# Exploring a nanobody interface on a phage protein

The target is a phage protein from Enterobacteriaceae, or possibly one domain of it: MNKNTYDTIYSLINYYEDDYLLPLNRAELEAYKENTPAALNEAFKHWDLAVCAFEHLSKRVEMLCKRENAYLTADQIWELSNWIEDIESDIRYVGDGLVELAQRLGAITEE

The starting binder is a 125-residue nanobody: QVQLQESGGGLVQAGGSLRLSCAASGRRLSTYNVGWYRQAPGKEREFVATILFDGSTIYADSVKGRFTISRDNAKNTVYLQMNSLKPEDTAVYYCAASNRVGIYGITAAEGYRYWGQGTQVTVSS

Backbone model:
């Protein structure tokens, strides 16, 4: 199999995690620690960025898996697809947590 | 997928020490929150300790002062140093990982996506 195709997709997902999820995790943690509307707003801003970038990542990974199918094993496609699904679930979980934190602050009656 | 493998469990007398390891393959742990949970027979799974992506740590009250969680990113491994062990610490210990943070994700089991198979720790009186 073409080792470069799997490694390329693997790296794309890692770059997404480094560039979007790690800053989101930092902003979320600060929102939890500070428990202020300003920190919460910063976390929501990073969440919006992570969601938008995820849509691009997901489409790019899907396209590469289809186009380069001959260079990927079934196990590799399964692994990469599960990784993408896990990230989507993680982003949703973070978003739900931020909404809950906002509700606890008592400042927001709508989401 | 993140594949987690616990090791270092065993039989030890009360007052003794053990060091558990959680080695990961497939993905880097450096950007994940990694926690330890334990489950004794007939009991619900219990939070033990977590180390966040930024190196900060959280411990259950029952283990604070006796257990230390640490991370070695070069080895892609998280450790749980368990000192002053008591019979009540007897359980299967599970390593878990997630790269998300939230109120439930800090100490709640449902905030962790990837789980190891567990390692038995038995503390005899």
């Amino acid at each position: 199999m073409n080792k470069n195709t799997y490694d390329t997709i693997y790296s794309l997902i890692n770059y997404y995690e480094d560039d979007y999820l790690l800053p989101l995790n930092r902003a979320e943690l600060e929102a939890y620690k500070e428990n202020t509307p300003a920190a919460l707003n910063e976390a929501f801003k990073h969440w919006d960025l992570a969601v938008c970038a995820f849509e691009h990542l997901s489409k790019r990974v899907e396209m590469l898996c289809k186009r380069e199918n001959a260079y990927l094993t079934a196990d590799q496609i399964w692994e990469l697809s599960n990784w993408i699904e896990d990230i989507e679930s993680d982003i949703r979980y973070v978003g739900d947590g931020l909404v809950e934190l906002a509700q606890r602050l008592g400042a927001i009656t709508e989401e | 997928q993140v594949q987690l493998q616990e090791s270092g469990g065993g039989l030890v007398q009360a007052g003794g020490s053990l060091r558990l390891s959680c080695a990961a393959s497939g993905r880097r742990l450096s950007t994940y929150n990694v926690g330890w949970y334990r489950q004794a027979p007939g009991k619900e799974r219990e939070f033990v300790a977590t180390i966040l992506f930024d190196g900060s740590t959280i411990y259950a009250d029952s283990v604070k002062g006796r257990f230390t969680i640490s991370r070695d990113n070069a080895k892609n491994t998280v450790y749980l140093q368990m000192n002053s062990l008591k019979p009540e610490d007897t359980a299967v210990y599970y390593c878990a990982a997630s790269n998300r943070v939230g109120i439930y994700g800090i100490t709640a089991a449902e905030g962790y996506r990837y789980w190891g198979q567990g390692t038995q720790v038995t503390v005899s009186s």

The site is helical and rich in acids, including target E17, D18, E79, D86 and D90. Target L21, L22, L29, W83 and Y93 offer nonpolar surface. At the start, the nanobody's CDR1 loop reaches target D18 and W83, CDR2 lies against target L29, and CDR3 spans from target Y32 to D86.

Both chains are numbered sequentially, without an antibody numbering scheme. All structures are computer models, and all binding effects are predicted from them rather than measured. Each design changes the parent, meaning the best binder so far.

## 1. What does G26I/R100Y/E110F do?

Prediction: The modelled interaction stays about the same, and the starting nanobody remains the parent.

In CDR3, Y100 gives up arginine's salt bridge to target D90 but still lies against D90 and Y93, adding V94. In CDR1, I26 keeps its backbone hydrogen bond to target Y10 and reaches E79. Binder position 110 makes no lasting contact either way. Extra packing may offset the lost charge pair.

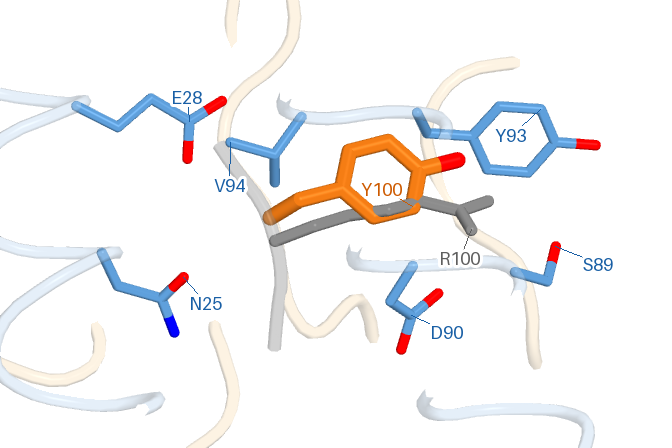
R100Y near target D90, Y93 and V94, with the old side chain gray, the new one orange and target residues blue. Here and below, any dashes link polar atoms that lie close in one sampled model; the text goes by what most predictions agree on, which may be fewer bonds.

## 2. How does N99R fare?

Prediction: The modelled interaction gets stronger, and N99R is carried forward.

This CDR3 asparagine hydrogen-bonds to target N25 through the backbone. Arginine instead rests against target E17 and L21 and forms a salt bridge with E17. Its long, positively tipped side chain seems suited to a leucine beside an acid. Binder R100 also gains a hydrogen bond to target S89.

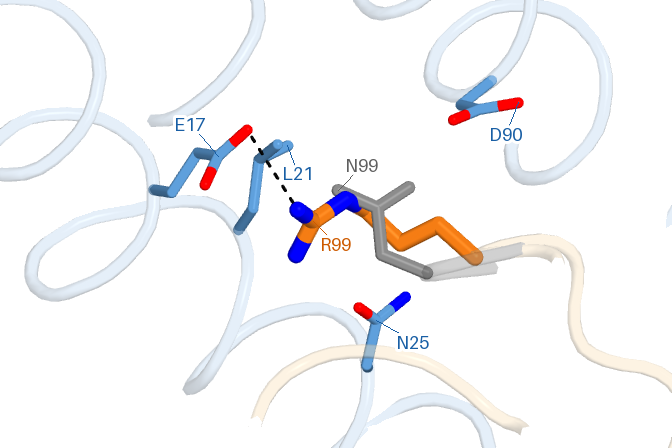
N99R with target E17, L21, N25 and D90.

## 3. What happens with R99S/R113Q?

Prediction: The pair is expected to hurt, so the parent stays.

Binder R99 loses its contacts with target E17 and L21, and binder R113 loses its salt bridges to target D86 and D90. Both replacements hydrogen-bond to target D90. Removing two positive charges from CDR3 is a plausible cause on this acidic surface, though their effects are not separated here.

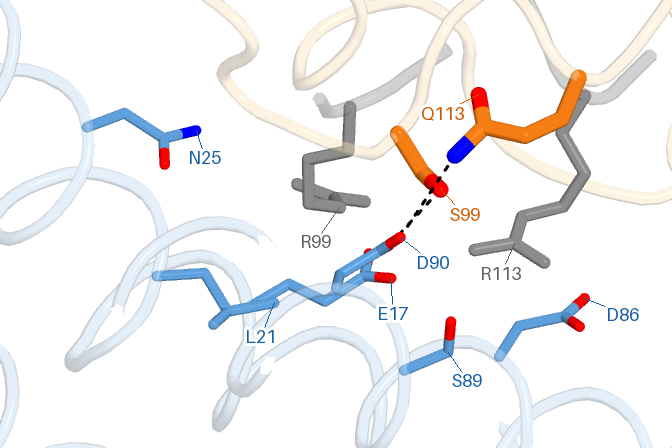
R99S/R113Q with target E17, L21, D86 and D90.

## 4. What is the effect of R27K/D54E?

Prediction: The modelled interaction gets much weaker, and neither change is kept.

In CDR1, lysine preserves the packing against target W83 but not arginine's salt bridge to D86. In CDR2, E54 rests on target L29, which aspartate only grazes. Arginine's broad tip may matter as well as its charge, although D54E could share the blame.

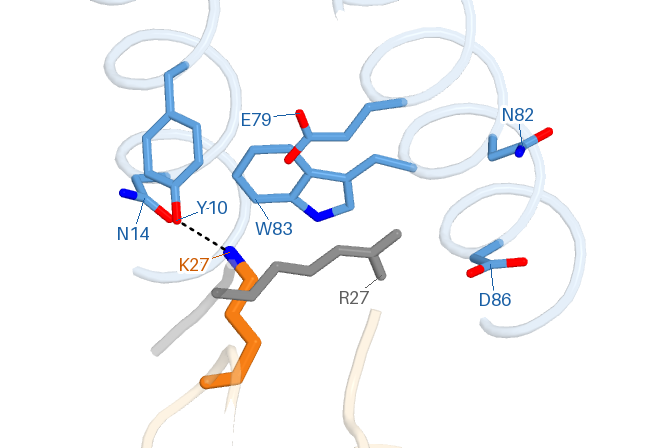
R27K with target E79, W83 and D86.

## 5. Where does R99N/G111A lead?

Prediction: Little difference is expected, and the parent is retained.

Restoring asparagine removes the salt bridge to target E17, while binder V101 and G102 gain backbone hydrogen bonds to target E28. Binder A111, also in CDR3, just brushes target Y93. The new bonds may compensate, which cautions against treating R99 as indispensable.

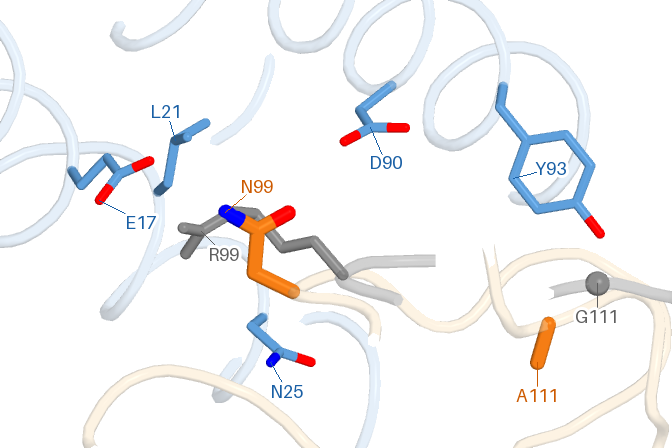
R99N/G111A with target E17, L21, N25 and Y93.

## 6. What comes of Y32L/L52W?

Prediction: These changes are expected to hurt badly and are dropped.

In CDR2, L52 sits against target L29, whereas tryptophan finds no stable partner. Binder position 32, in CDR1, has no lasting target contact before or after. The bulky ring may fit poorly, or binder Y32 may support the loops, but the contacts alone do not explain so large a loss.

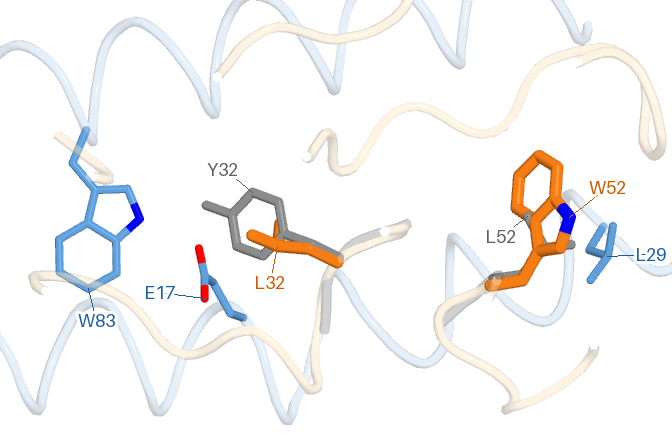
L52W and Y32L with target E17, L29 and W83.

## 7. How does R28H/L52M/I103E compare?

Prediction: The modelled interaction gets weaker, leaving the parent in place.

In CDR1, R28 lies against target N14 and pairs with E17 and D18; histidine merely skims target Y10. Binder M52 preserves the contact with target L29. In CDR3, E103 stays against target Y32 and adds a salt bridge to target R104. The CDR1 losses probably outweigh that gain.

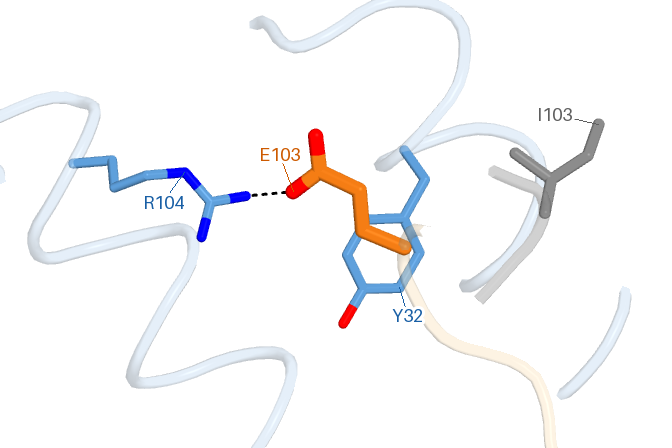
I103E with target Y32 and R104, the old binder overlaid on the new pose.

## 8. What does G111A do alone?

Prediction: The modelled interaction is essentially unchanged, so the parent keeps glycine.

Glycine at this CDR3 position has no steady partner, and alanine's added methyl group only grazes target Y93. There appears to be room for it, but little for it to grip.

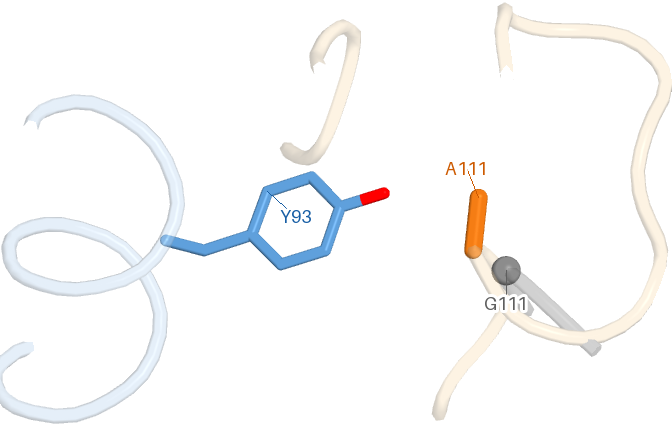
G111A with target Y93.

## 9. What follows from G26D/L52D/R113S?

Prediction: The modelled interaction becomes far weaker, and the design is set aside.

Binder D26 loses the backbone hydrogen bond to target Y10, and binder D52 scarcely reaches target L29. Serine gives up R113's bonds to target D86, S89 and D90. All three loops lose contacts, and adding two acids while removing a base probably suits this acidic site poorly.

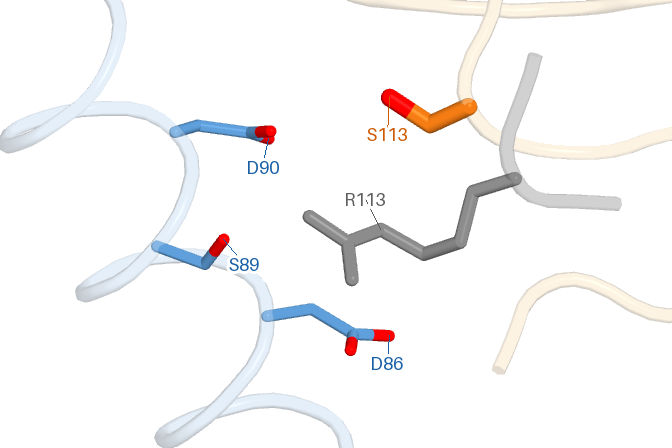
R113S with target D86, S89 and D90.

## 10. How does G26Q/L29I/G111A fare?

Prediction: The combination is expected to help, and it becomes the parent.

Binder Q26 trades the backbone hydrogen bond to target Y10 for glancing contacts with target Y6, Y10 and E79. Binder I29 and A111 make no lasting contact. The gains lie elsewhere: target E79 forms a backbone hydrogen bond with binder Q1 and a salt bridge with binder R27, and binder R28 hydrogen-bonds to target N14. CDR1 may settle differently, but no single change can take the credit.

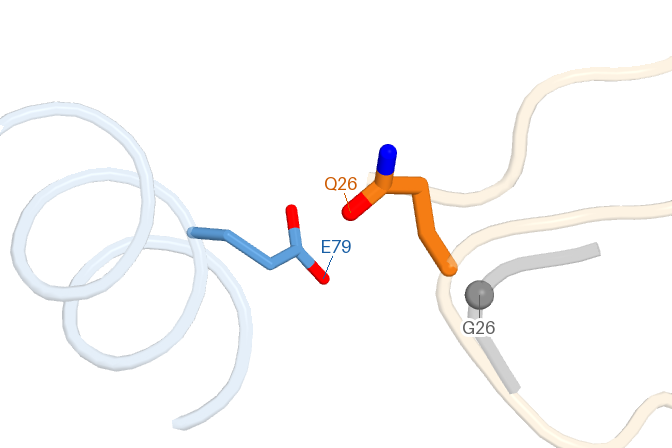
G26Q with target E79.

## 11. What happens with R27N/R113N?

Prediction: A much weaker modelled interaction results, and both arginines stay.

Binder N27 still lies against target W83 but loses the salt bridges to E79 and D86. Binder N113 replaces a network involving target D86, S89 and D90 with a hydrogen bond to D90. Short, neutral amides leave target D86 without either positive partner, a likely source of the loss.

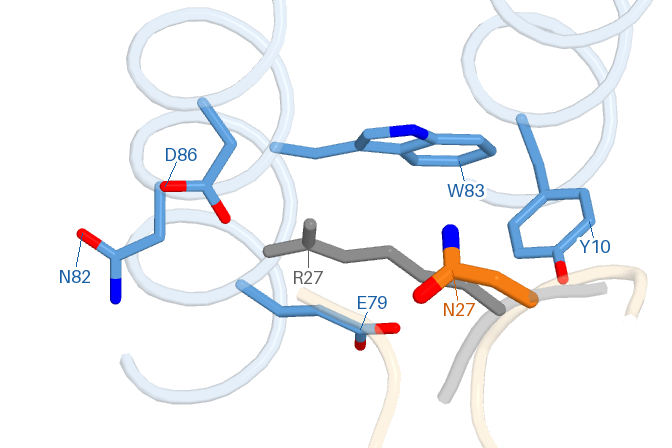
R27N with target E79, W83 and D86.

## 12. What does R28L/T31R/I103Y do?

Prediction: It is expected to hurt substantially and is not kept.

Leucine loses all of R28's contacts with target N14, E17 and D18. Nearby in CDR1, R31 reaches those same residues but abandons threonine's packing against target L22. Binder Y103 touches target E100 but no longer G97. Engaging the same partners from another position apparently cannot rescue this combination.

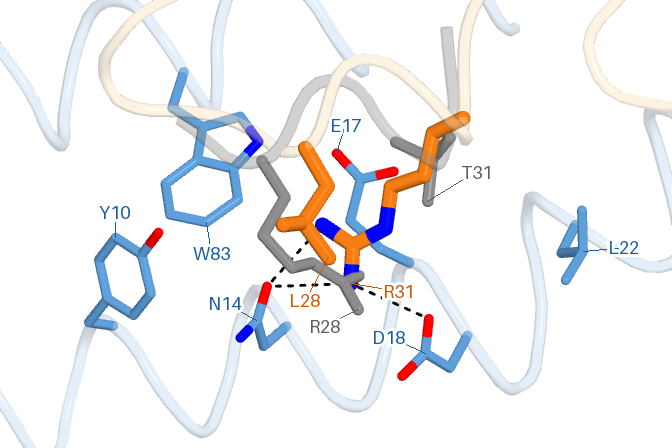
T31R and R28L with target N14, E17, D18 and L22.

## 13. What is the effect of T31N?

Prediction: The modelled interaction gets much weaker, so threonine stays.

Binder T31 rests against target L22, while asparagine only skims L22 and its polar neighbors. Binder Q1 and R27 also lose their bonds to target E79, and binder R28 loses a hydrogen bond to target N14. Threonine's methyl group may provide a nonpolar fit that helps seat CDR1.

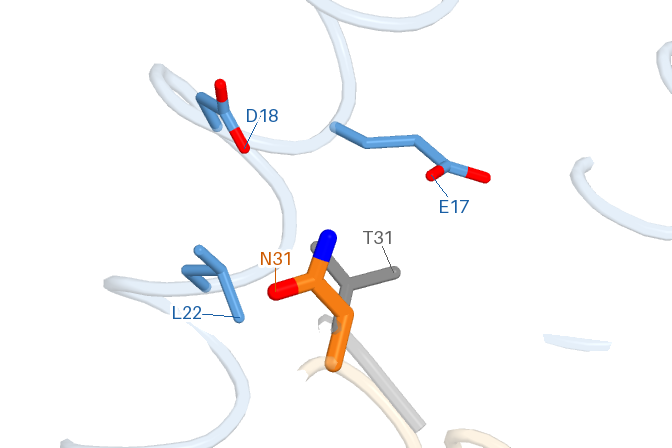
T31N with target E17, D18 and L22.

## 14. Where does Y32W/F53Y lead?

Prediction: The pair is expected to hurt greatly and is discarded.

In the parent's CDR2, F53 nestles among target L22, N25, R26 and L29, while binder Y32 just brushes target W83. The new design cannot be placed reliably, so its contacts are unknown. An added hydroxyl might disturb that snug fit, or tryptophan might distort CDR1, but both ideas are speculative.

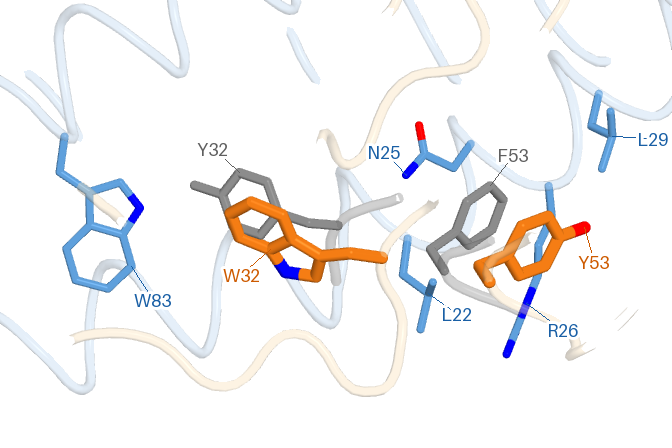
F53Y and Y32W with target L22, N25, R26, L29 and W83.

## 15. What comes of I58N/G102S?

Prediction: The modelled interaction gets stronger, and both changes join the parent.

Position 58 in CDR2 has no stable target contact in either form, and S102 in CDR3 only grazes target Y32 and Y93, much as glycine does. However, binder Y104 now hydrogen-bonds to target E100 and rests against it. Serine could be steadying the loop, but neither change is tested alone.

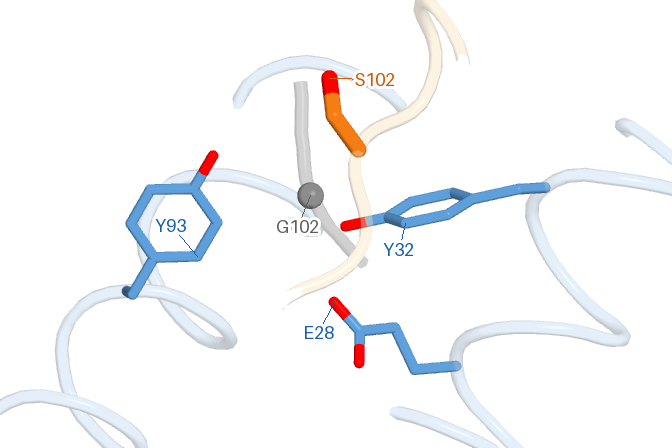
G102S with target E28, Y32 and Y93.

## 16. How does T31M compare?

Prediction: The modelled interaction holds level, and the parent keeps T31.

Methionine maintains the packing against target L22 and adds E17. Binder Q1 and R27 lose their bonds to target E79, just as with T31N. The contrast between these two single changes suggests that nonpolar contact with target L22 matters more than those bonds.

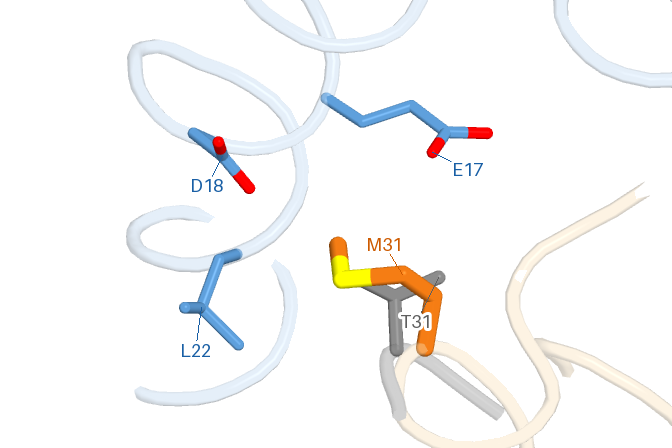
T31M with target E17, D18 and L22.

## 17. What follows from T31Y/R100L?

Prediction: These changes are expected to hurt severely, and neither is adopted.

Binder Y31 contacts target E17 and D18 in place of L22. Binder L100 lies against target D90, Y93 and V94 but loses arginine's salt bridge to D90 and hydrogen bond to S89. Design 1 tolerates a similar trade at position 100, so T31Y is a reasonable but unproven suspect.

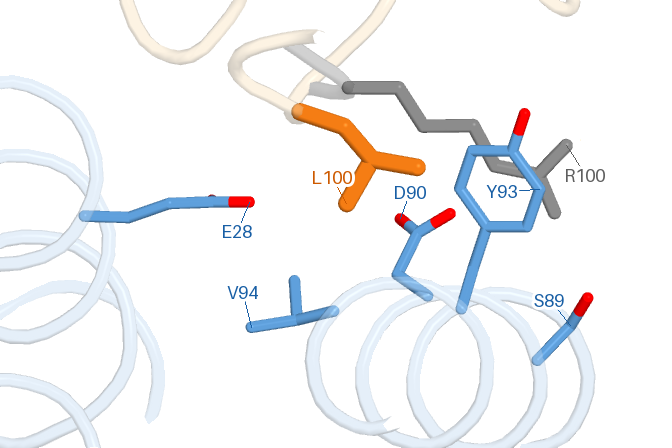
R100L with target S89, D90, Y93 and V94.

## 18. What does R99Q/R100W/Y104V do?

Prediction: The modelled interaction gets far weaker, and the parent stands.

Binder Q99 hydrogen-bonds to target E17 and N25, and binder W100 to target D90, but the salt bridges from both positions disappear. Valine also loses Y104's hold on target E100. Tryptophan's packing against target Y93 and V94 seems unable to cover these combined CDR3 losses.

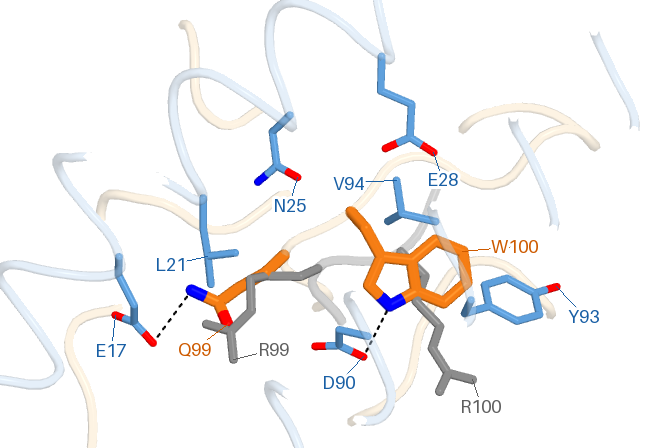
R99Q/R100W with target E17, N25, D90, Y93 and V94.

## 19. What does R113Q do alone?

Prediction: It is expected to be roughly neutral, and R113 is retained.

Glutamine replaces arginine's salt bridges to target D86 and D90, and its hydrogen bond to S89, with a hydrogen bond to D90. Other binder arginines still pair with both acids, which may cushion the loss. This hints that R99S matters in design 3, alone or in combination, although the parent differs.

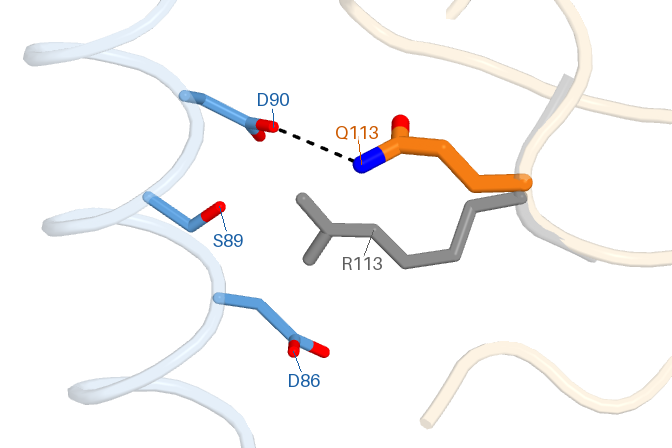
R113Q with target D86, S89 and D90.

## The resulting nanobody

The best binder is design 15, which carries G26Q/L29I/I58N/N99R/G102S/G111A. Its modelled interaction is much stronger than the starting nanobody's, and its interface is predicted with confidence.

Its sequence is: QVQLQESGGGLVQAGGSLRLSCAASQRRISTYNVGWYRQAPGKEREFVATILFDGSTNYADSVKGRFTISRDNAKNTVYLQMNSLKPEDTAVYYCAASRRVSIYGITAAEAYRYWGQGTQVTVSS

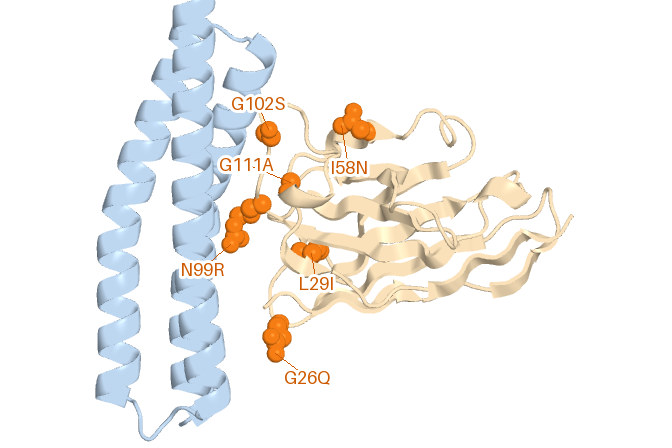
The final complex, with the target pale blue, the binder pale orange and side chains that differ from the start as orange spheres.

## What this target wants from a binder

The predictions favor arginines facing the target's acids. Binder R27 pairs with target E79 and D86, and binder R28 with target E17 and D18. Every design replacing either fares worse, though always alongside other changes. In CDR3, R99, R100 and R113 share target D90 and extend to E17 and D86. Losing one of these three can be tolerated, but both designs that remove two have weaker modelled interactions.

The target's leucines appear to want well-fitted nonpolar partners: threonine or methionine at binder position 31 against target L22, with binder F53 and L52 around target L29. At the edge of the site, the favored design places binder V101 and I103 against target Y32, and binder Y104 against target E100. Loop changes with little direct contact are also worth exploring, since they may position their neighbors.

The predictions argue against asparagine at binder position 31 and against stripping several positive charges. Less certainly, because the changes come in groups, they also disfavor acids at binder positions 26 and 52 and larger rings at 52 and 53.